# Designing an antibody Fv against GrlR

The target is GrlR, a bacterial negative regulator of type III secretion.

Target sequence: MLKGIYHVHFAANNNNFGEGLVVVDEGHVNGGDYGYLYQGRFDYYGNDIKATIEVKHYNGPPNSVIGPLKEFTLNLSGETTGDRFEIAGGIMNIPNMSIKISGKKVADLFE

Starting Fv, numbered sequentially along each chain: VH: EVQLQQSGPELVKPGASVKISCKASGYTFTKHNMNWVKQSHGKNLEWIGLINPNNGETRYNQKFKGKATLTVDKSSRTAYMELLSLTSEDSAVYYCARRIPYLLVLEVWGAGTTVTVSS VL: DIQMTQTTSSLSASLGDRVTISCRASQDITNQLHWYQQKPDGTVNLLIFYATFLHSGVPSRFSGSGSGTDYSLTISNLEQEDIATYFCQQHYDDPYTFGGGTKLEIK

Folding the sequences together gives this model.
């Protein structure tokens, strides 16, 4: 299971990209970037994961990789290997758009 | 270069079993699940299951539980599928296939192994 | 099990044409859908993954679209090498089922 603080890079199929940080602990995902919060969960399935991530605007102009949306949900799947993960999939109710996200652990959780 | 080399064609009698192989090269064998796919009559593709080469854990399409058994030999970087109690319905081409690293999609396919069950 | 339906089993088109091959899932699969090309010699190539991403080395005349239950593969400017059977596959939930295939022939 993934646990720690992860630097994430994400790209949509329209060649837009972004990055942020997420905290992953016990299947829960919480993080964000300059303009958006990311909240959701990873569900584990052997070496595979499914991710459901709600993305909500909180700051600045609403500029996401998929356009000027204030709120949307990502439904993603992929794998973990060591301190890394890669997931991809669609955006709920948005046709013709997929997103890929790669993550790399950059810190353990503070205790 | 990533390659999956499958064993040659098999002609077998009804009721027998057969074991086919898939030898991997050009990547770290234990880091990627190996999948198996059946193709009947040159058309219908069916996912049989997968095996984690690192620990031997398997997942099967329920349709193939009891029919197919997946194993690996880490030292030879070879995945195996054994088919039991063969009938004419088992006559098909069987593919092994490896995922894109860290994603669930099948990137590299073997050339297939034809199994013919004589009636 | 999630059923994947390719209603067109064969398709005939001319060089230079644009064709669209459809795939329908029995439930929302959230872009967990891939397209494969099987050449006449049996060789299987990945074309499109997660509905819209073009696999490395695949010509840009191939594209994927769709969401929810409805997905499409589009081939623009058909070439002789595109003679093949095209399969979709869902990876949303096991068993990871395939469509029945669409055989493309060039007139």
């Amino acid at each position: 299971m993934l646990k720690g603080i992860y630097h994430v890079h994400f790209a949509a199929n329209n060649n837009n990209f972004g990055e942020g940080l997420v905290v992953v602990d016990e299947g829960h995902v919480n993080g964000g970037d300059y303009g958006y919060l990311y909240q959701g969960r990873f569900d584990y399935y052997g070496n595979d994961i499914k991710a459901t991530i709600e993305v909500k605007h909180y700051n600045g102009p609403p500029n996401s990789v998929i356009g000027p949306l204030k709120e949307f949900t990502l439904n993603l799947s992929g794998e973990t290997t060591g301190d890394r993960f890669e997931i991809a999939g669609g955006i709920m109710n948005i046709p013709n758009m997929s997103i890929k996200i790669s993550g790399k652990k950059v810190a353990d959780l503070f205790e | 270069e990533v390659q999956l080399q499958q064993s040659g064609p098999e002609l077998v009698k009804p009721g027998a079993s057969v074991k086919i192989s898939c030898k991997a090269s050009g990547y770290t064998f234990t880091k990627h699940n190996m999948n198996w796919v059946k193709q009947s009559h040159g058309k219908n593709l069916e996912w049989i299951g997968l095996i984690n080469p690192n620990n031997g854990e398997t997942r099967y399409n329920q349709k193939f539980k009891g029919k197919a058994t997946l194993t690996v030999d880490k030292s030879s970087r070879t995945a195996y599928m054994e088919l039991l109690s063969l009938t004419s319905e088992d006559s098909a081409v069987y593919y092994c296939a490896r995922r894109i690293p860290y994603l669930l999609v099948l990137e590299v396919w073997g050339a297939g192994t034809t199994v013919t069950v004589s009636s | 099990d999630i059923q994947m339906t390719q209603t067109t089993s064969s398709l005939s088109a001319s060089l230079g044409d644009r064709v669209t091959i459809s795939c329908r899932a029995s439930q929302d699969i959230t872009n967990q859908l891939h397209w494969y090309q099987q050449k006449p010699d049996g060789t299987v190539n990945l074309l499109i993954f997660y509905a819209t991403f073009l696999h490395s080395g695949v010509p840009s005349r191939f594209s994927g679209s769709g969401s929810g239950t409805d997905y499409s593969l589009t081939i623009s400017n058909l070439e002789q090498e595109d003679i093949a059977t095209y399969f979709c596959q869902q990876h949303y939930d096991d068993p990871y089922t395939f469509g029945g295939g669409t055989k493309l022939e060039i007139k």

All structures and binding outcomes here are computed predictions, not measurements.

## The VL loops and CDR-H3

Round 1. Is the VL T52S version a better binder than the starting design?

Prediction: No, it is a far poorer one. VL Thr52, in CDR-L2, rests against target Asn13 and Asn96 and hydrogen-bonds to target Ser98. With serine, no reliable binding pose emerges. Serine keeps the hydroxyl but lacks the methyl group, which probably supplies packing and helps orient that hydroxyl.

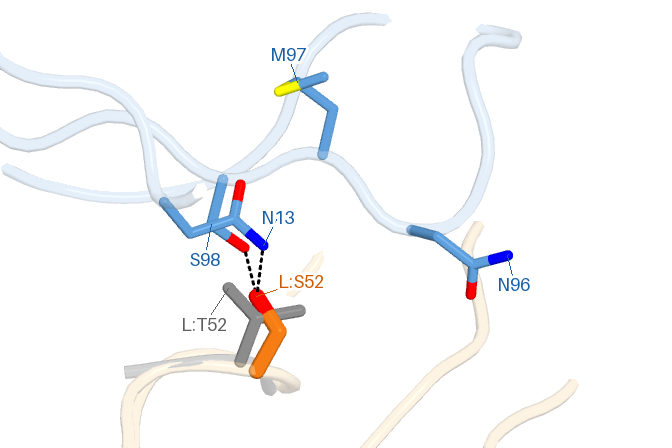
VL T52S, with the old side chain gray, the new one orange, and target Asn13, Asn96, Met97 and Ser98 blue. Here and below, any dashes link polar atoms that lie close in one sampled model; the text follows the consensus of the predictions, so the two can differ.

Round 2. Is VL D94I a gain-of-affinity mutation?

Prediction: No, it sharply reduces affinity. VL Asp94, in CDR-L3, hydrogen-bonds to target Tyr45, whereas the mutant cannot be placed on GrlR with confidence. An isoleucine side chain cannot form that bond, suggesting that this spot needs a polar partner.

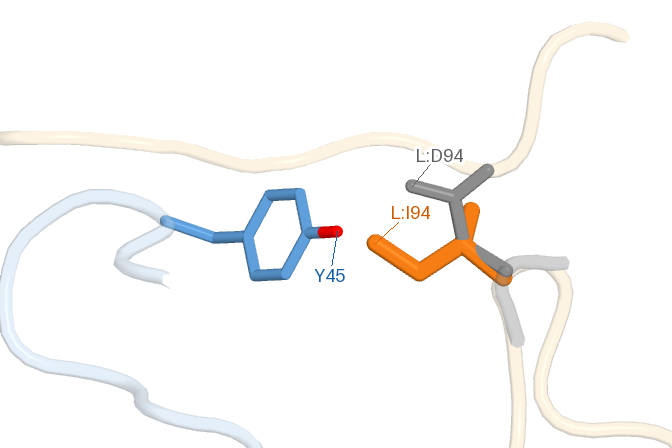
VL D94I beside target Tyr45.

Round 3. If we make VH E107D, do we lose affinity?

Prediction: No, we gain it, and this design becomes the current lead. Neither residue at this CDR-H3 position keeps a consistent contact with GrlR. Aspartate carries the same charge on a shorter side chain, but the contacts do not explain the gain.

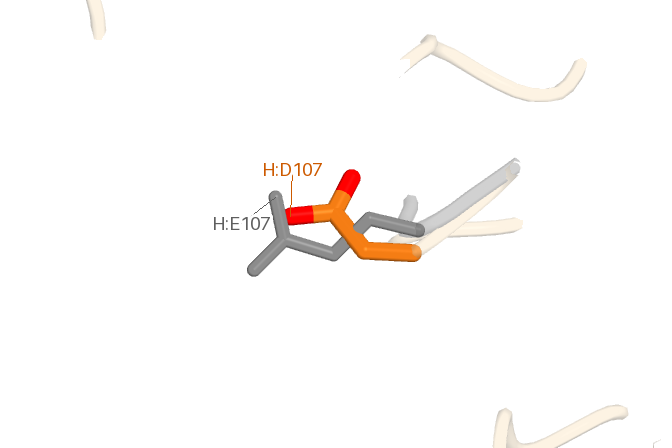
VH E107D, with no target residue near enough to draw.

Round 4. Does VL Y50S turn the current lead into a better or a worse binder?

Prediction: A much worse binder. VL Tyr50, in CDR-L2, hydrogen-bonds to the side chain and backbone of target Ser77 and lies against target Ala88, while its own backbone bonds to target Ser98. The serine version yields no convincing complex, probably because serine lacks both the ring's surface and its reach.

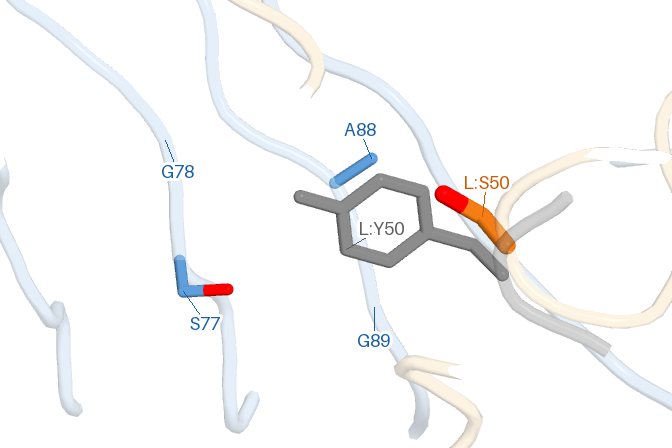
VL Y50S with target Ser77, Gly78, Ala88 and Gly89.

## The VH loops and the target's Glu79 strand

Round 5. Does the VH R99S version bind better than the current lead?

Prediction: No, it binds far more poorly. VH Arg99, in CDR-H3, forms salt bridges with target Asp48 and Glu79. Short, neutral serine cannot replace them, and the Fv's placement becomes uncertain. This acidic patch appears to need a long, positive side chain.

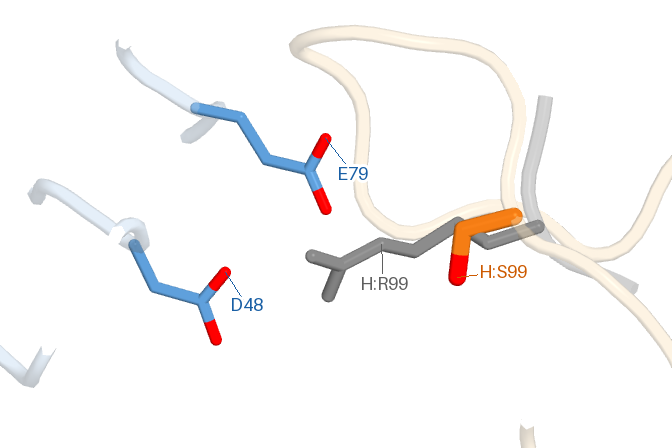
VH R99S with target Asp48 and Glu79.

Round 6. Does VH L104T raise affinity?

Prediction: No, it lowers affinity greatly. VH Leu104, also in CDR-H3, sits against target Gly78; with threonine there is no dependable pose. Glycine leaves the strand's backbone exposed, and leucine plausibly covers it better than a shorter, more polar residue can.

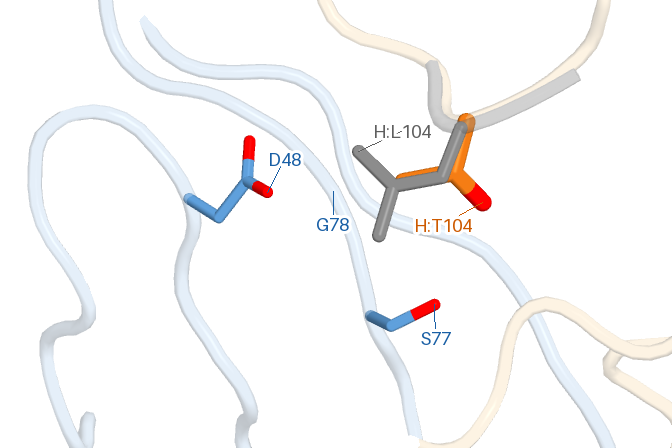
VH L104T with target Asp48, Ser77 and Gly78.

Round 7. If we make VH N33L and VH Y102G together, do we lose affinity?

Prediction: No, we gain it, and both mutations join the current lead. In CDR-H1, VH Asn33 has no stable target contact, while leucine just grazes target Glu79. In CDR-H3, glycine gives up the packing of VH Tyr102 against target Thr81 and Glu86 but keeps the backbone hydrogen bonds to target Glu79. Elsewhere, VL Phe53 gains contact with target Ala12. The tyrosine ring seems dispensable in this pairing, though neither mutation can be credited alone.

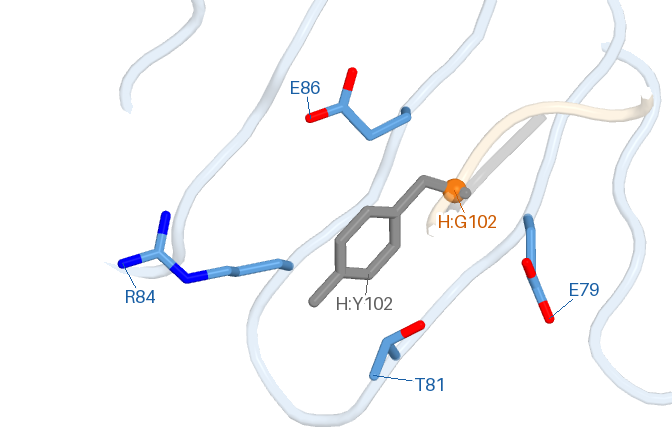
VH Y102G with target Glu79, Thr81, Arg84 and Glu86.

## The VL contacts and CDR-H2

Round 8. Does VL T52N make a better or a worse binder?

Prediction: A worse binder. Asparagine still meets target Asn13 and hydrogen-bonds to target Ser98, but its other packing contact shifts from target Asn96 to Ser98. The backbone-to-backbone bond between VL framework Gly66 and target Asn96 also disappears. Together with round 1, this suggests that threonine's branched shape matters as well as its polarity.

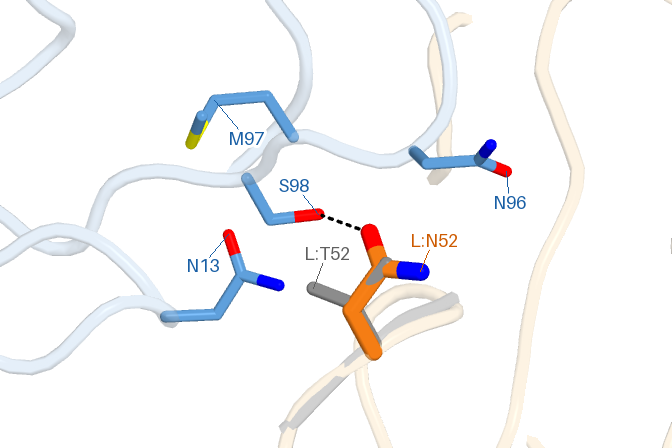
VL T52N with target Asn13, Asn96, Met97 and Ser98.

Round 9. Is the VL Y92R version a better binder than the current lead?

Prediction: No, it is a poorer one. VL Tyr92, in CDR-L3, lies against target Lys50 and bonds to it through the backbone. Arginine keeps the bond but loses the packing and brings a positive charge near the lysine, so repulsion probably contributes.

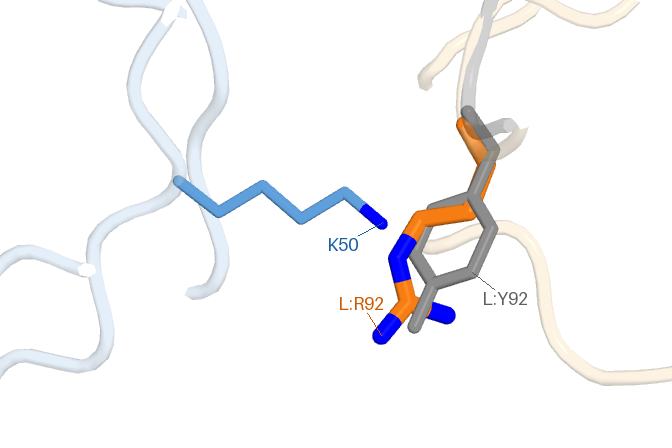
VL Y92R beside target Lys50.

Round 10. Do VH R59Q and VL F53I together improve affinity?

Prediction: No, they reduce it severely. VH Arg59, in CDR-H2, leans on target Tyr45 and forms a salt bridge with target Asp48. VL Phe53, in CDR-L2, nestles among target Ala12, Asn13, Ser98, Ile99 and Lys100. The double mutant has no well-defined pose, and the lost charge, the lost ring or both could be responsible.

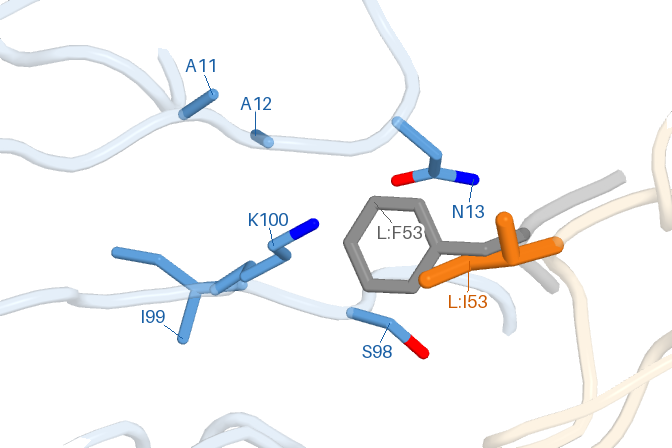
VL F53I with target Ala11, Ala12, Asn13, Ser98, Ile99 and Lys100.

## CDR-H3, CDR-L1 and CDR-L2

Round 11. If we combine VH L104Y with VL T52S, do we lose affinity?

Prediction: Yes, affinity falls steeply. In the current lead, VH Leu104 covers target Gly78 and VL Thr52 engages target Asn13, Asn96 and Ser98. The mutant gives no trustworthy complex. VL T52S is already very damaging alone in round 1, so this says little about the tyrosine.

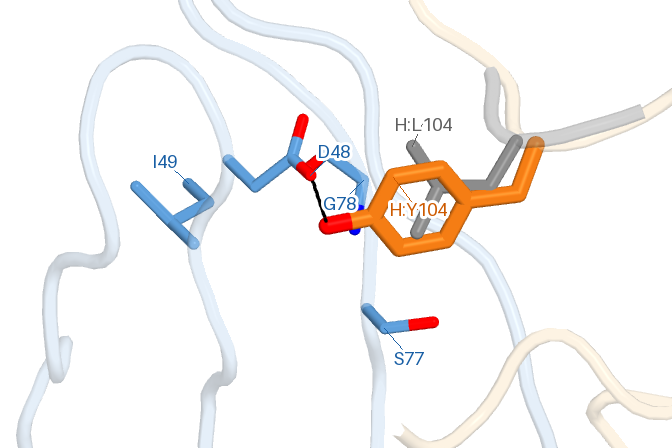
VH L104Y with target Asp48, Ile49, Ser77 and Gly78.

Round 12. Do VL T30S and VL T52N give a better or a worse binder?

Prediction: A worse binder. In CDR-L1, VL Ser30 preserves threonine's packing against target Asn75 and its backbone bond to target Gly90. VL Asn52 again loses contact with target Asn96, although it adds a bond to the backbone of target Ser98. Given round 8, VL T52N is the likelier cause.

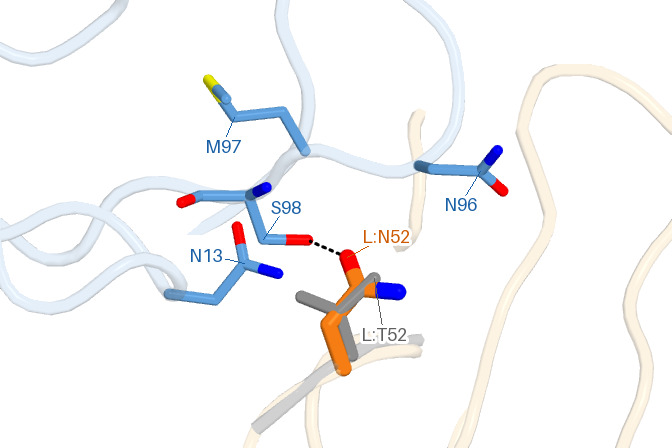
VL T52N among target Asn13, Asn96, Met97 and Ser98.

Round 13. Does the VH P101K version bind better than the current lead?

Prediction: Yes, it is the better binder and becomes the current lead. Both proline and lysine at this CDR-H3 position only brush target Glu79, so the contacts leave the gain unexplained. A positive charge may suit the acidic surroundings, or removing proline may relax the loop.

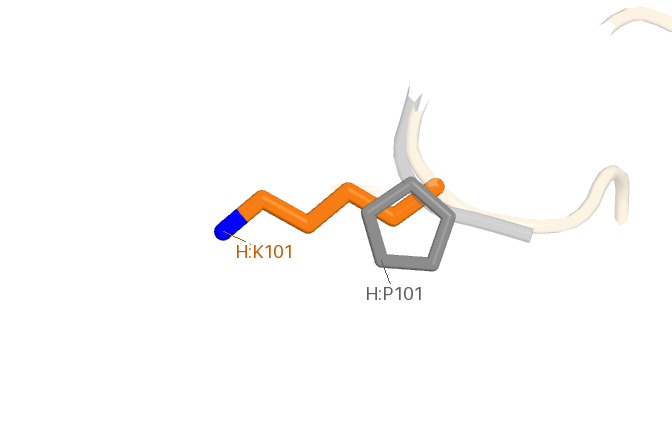
VH P101K, with no target residue close enough to show.

Round 14. Is VH K101D with VH L104F a gain-of-affinity pair?

Prediction: No, it cuts affinity heavily. VH Asp101 loses lysine's faint contact with target Glu79, and VH Phe104 loses leucine's packing against target Ser77 and Gly78. VL Asn31 also parts from target Gly89, and VL Asp94 no longer bonds to target Tyr45. Charge repulsion and an oversized ring are both plausible causes, but they cannot be separated here.

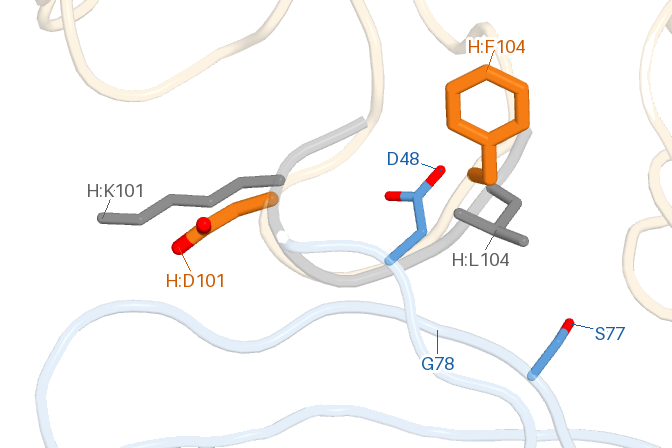
VH L104F and VH K101D with target Asp48, Ser77 and Gly78.

Round 15. If we make VL F53T, do we lose affinity?

Prediction: Yes, affinity drops sharply. VL Phe53 bridges two target segments, Ala12 to Asn13 and Ser98 to Lys100. Threonine is probably too small to span them, and the mutant cannot be positioned reliably.

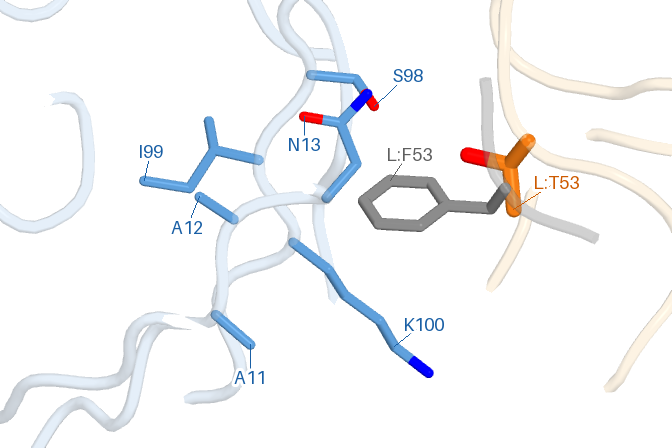
VL F53T with target Ala11, Ala12, Asn13, Ser98, Ile99 and Lys100.

## The whole interface

The best design carries VH N33L, P101K, Y102G and E107D. It has a confidently modelled interface and is predicted to bind far better than the starting Fv.

Final sequence: VH: EVQLQQSGPELVKPGASVKISCKASGYTFTKHLMNWVKQSHGKNLEWIGLINPNNGETRYNQKFKGKATLTVDKSSRTAYMELLSLTSEDSAVYYCARRIKGLLVLDVWGAGTTVTVSS VL: DIQMTQTTSSLSASLGDRVTISCRASQDITNQLHWYQQKPDGTVNLLIFYATFLHSGVPSRFSGSGSGTDYSLTISNLEQEDIATYFCQQHYDDPYTFGGGTKLEIK

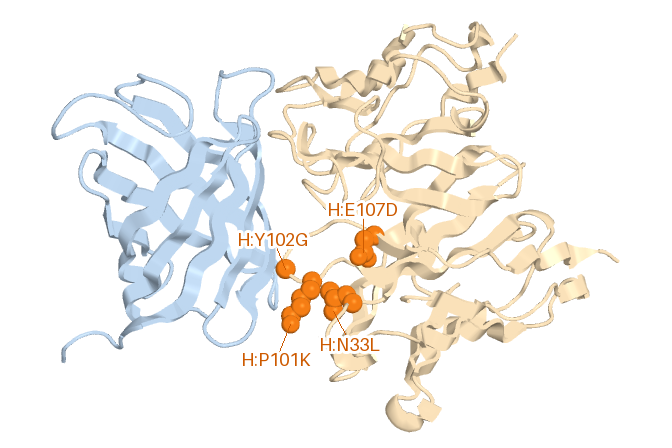
The final complex, with GrlR pale blue, the Fv pale orange and the mutated side chains as orange spheres.

On VH, the predictions favor positive charge facing the target's acidic patch. VH Arg99 pairs with target Asp48 and Glu79, and VH Arg59 with target Asp48. Aliphatic side chains cover the strands, with VH Leu104 over target Ser77 and Gly78, and the unvaried VH Leu103 over target Glu86 to Ala88. VH position 102 bonds through its backbone, so glycine serves, at least alongside VH Leu33. VH Lys101 and Asp107 are preferred despite little or no direct contact.

On VL, they favor aromatic rings at Tyr50 and Phe53, a small branched hydroxyl residue at Thr52, and a hydrogen-bond acceptor at Asp94. VL Thr30, Asn31, Gln32 and Gly66 add hydrogen bonds, and VL Asp93 forms a salt bridge with target Lys50 in the final model.

The predictions argue against shrinking those VL rings, exchanging VL Thr52 for serine or asparagine, making VL Asp94 hydrophobic, neutralizing VH Arg99, or placing positive charge beside target Lys50. They also disfavor threonine at VH position 104, where aromatic replacements appear only in poorly performing pairs.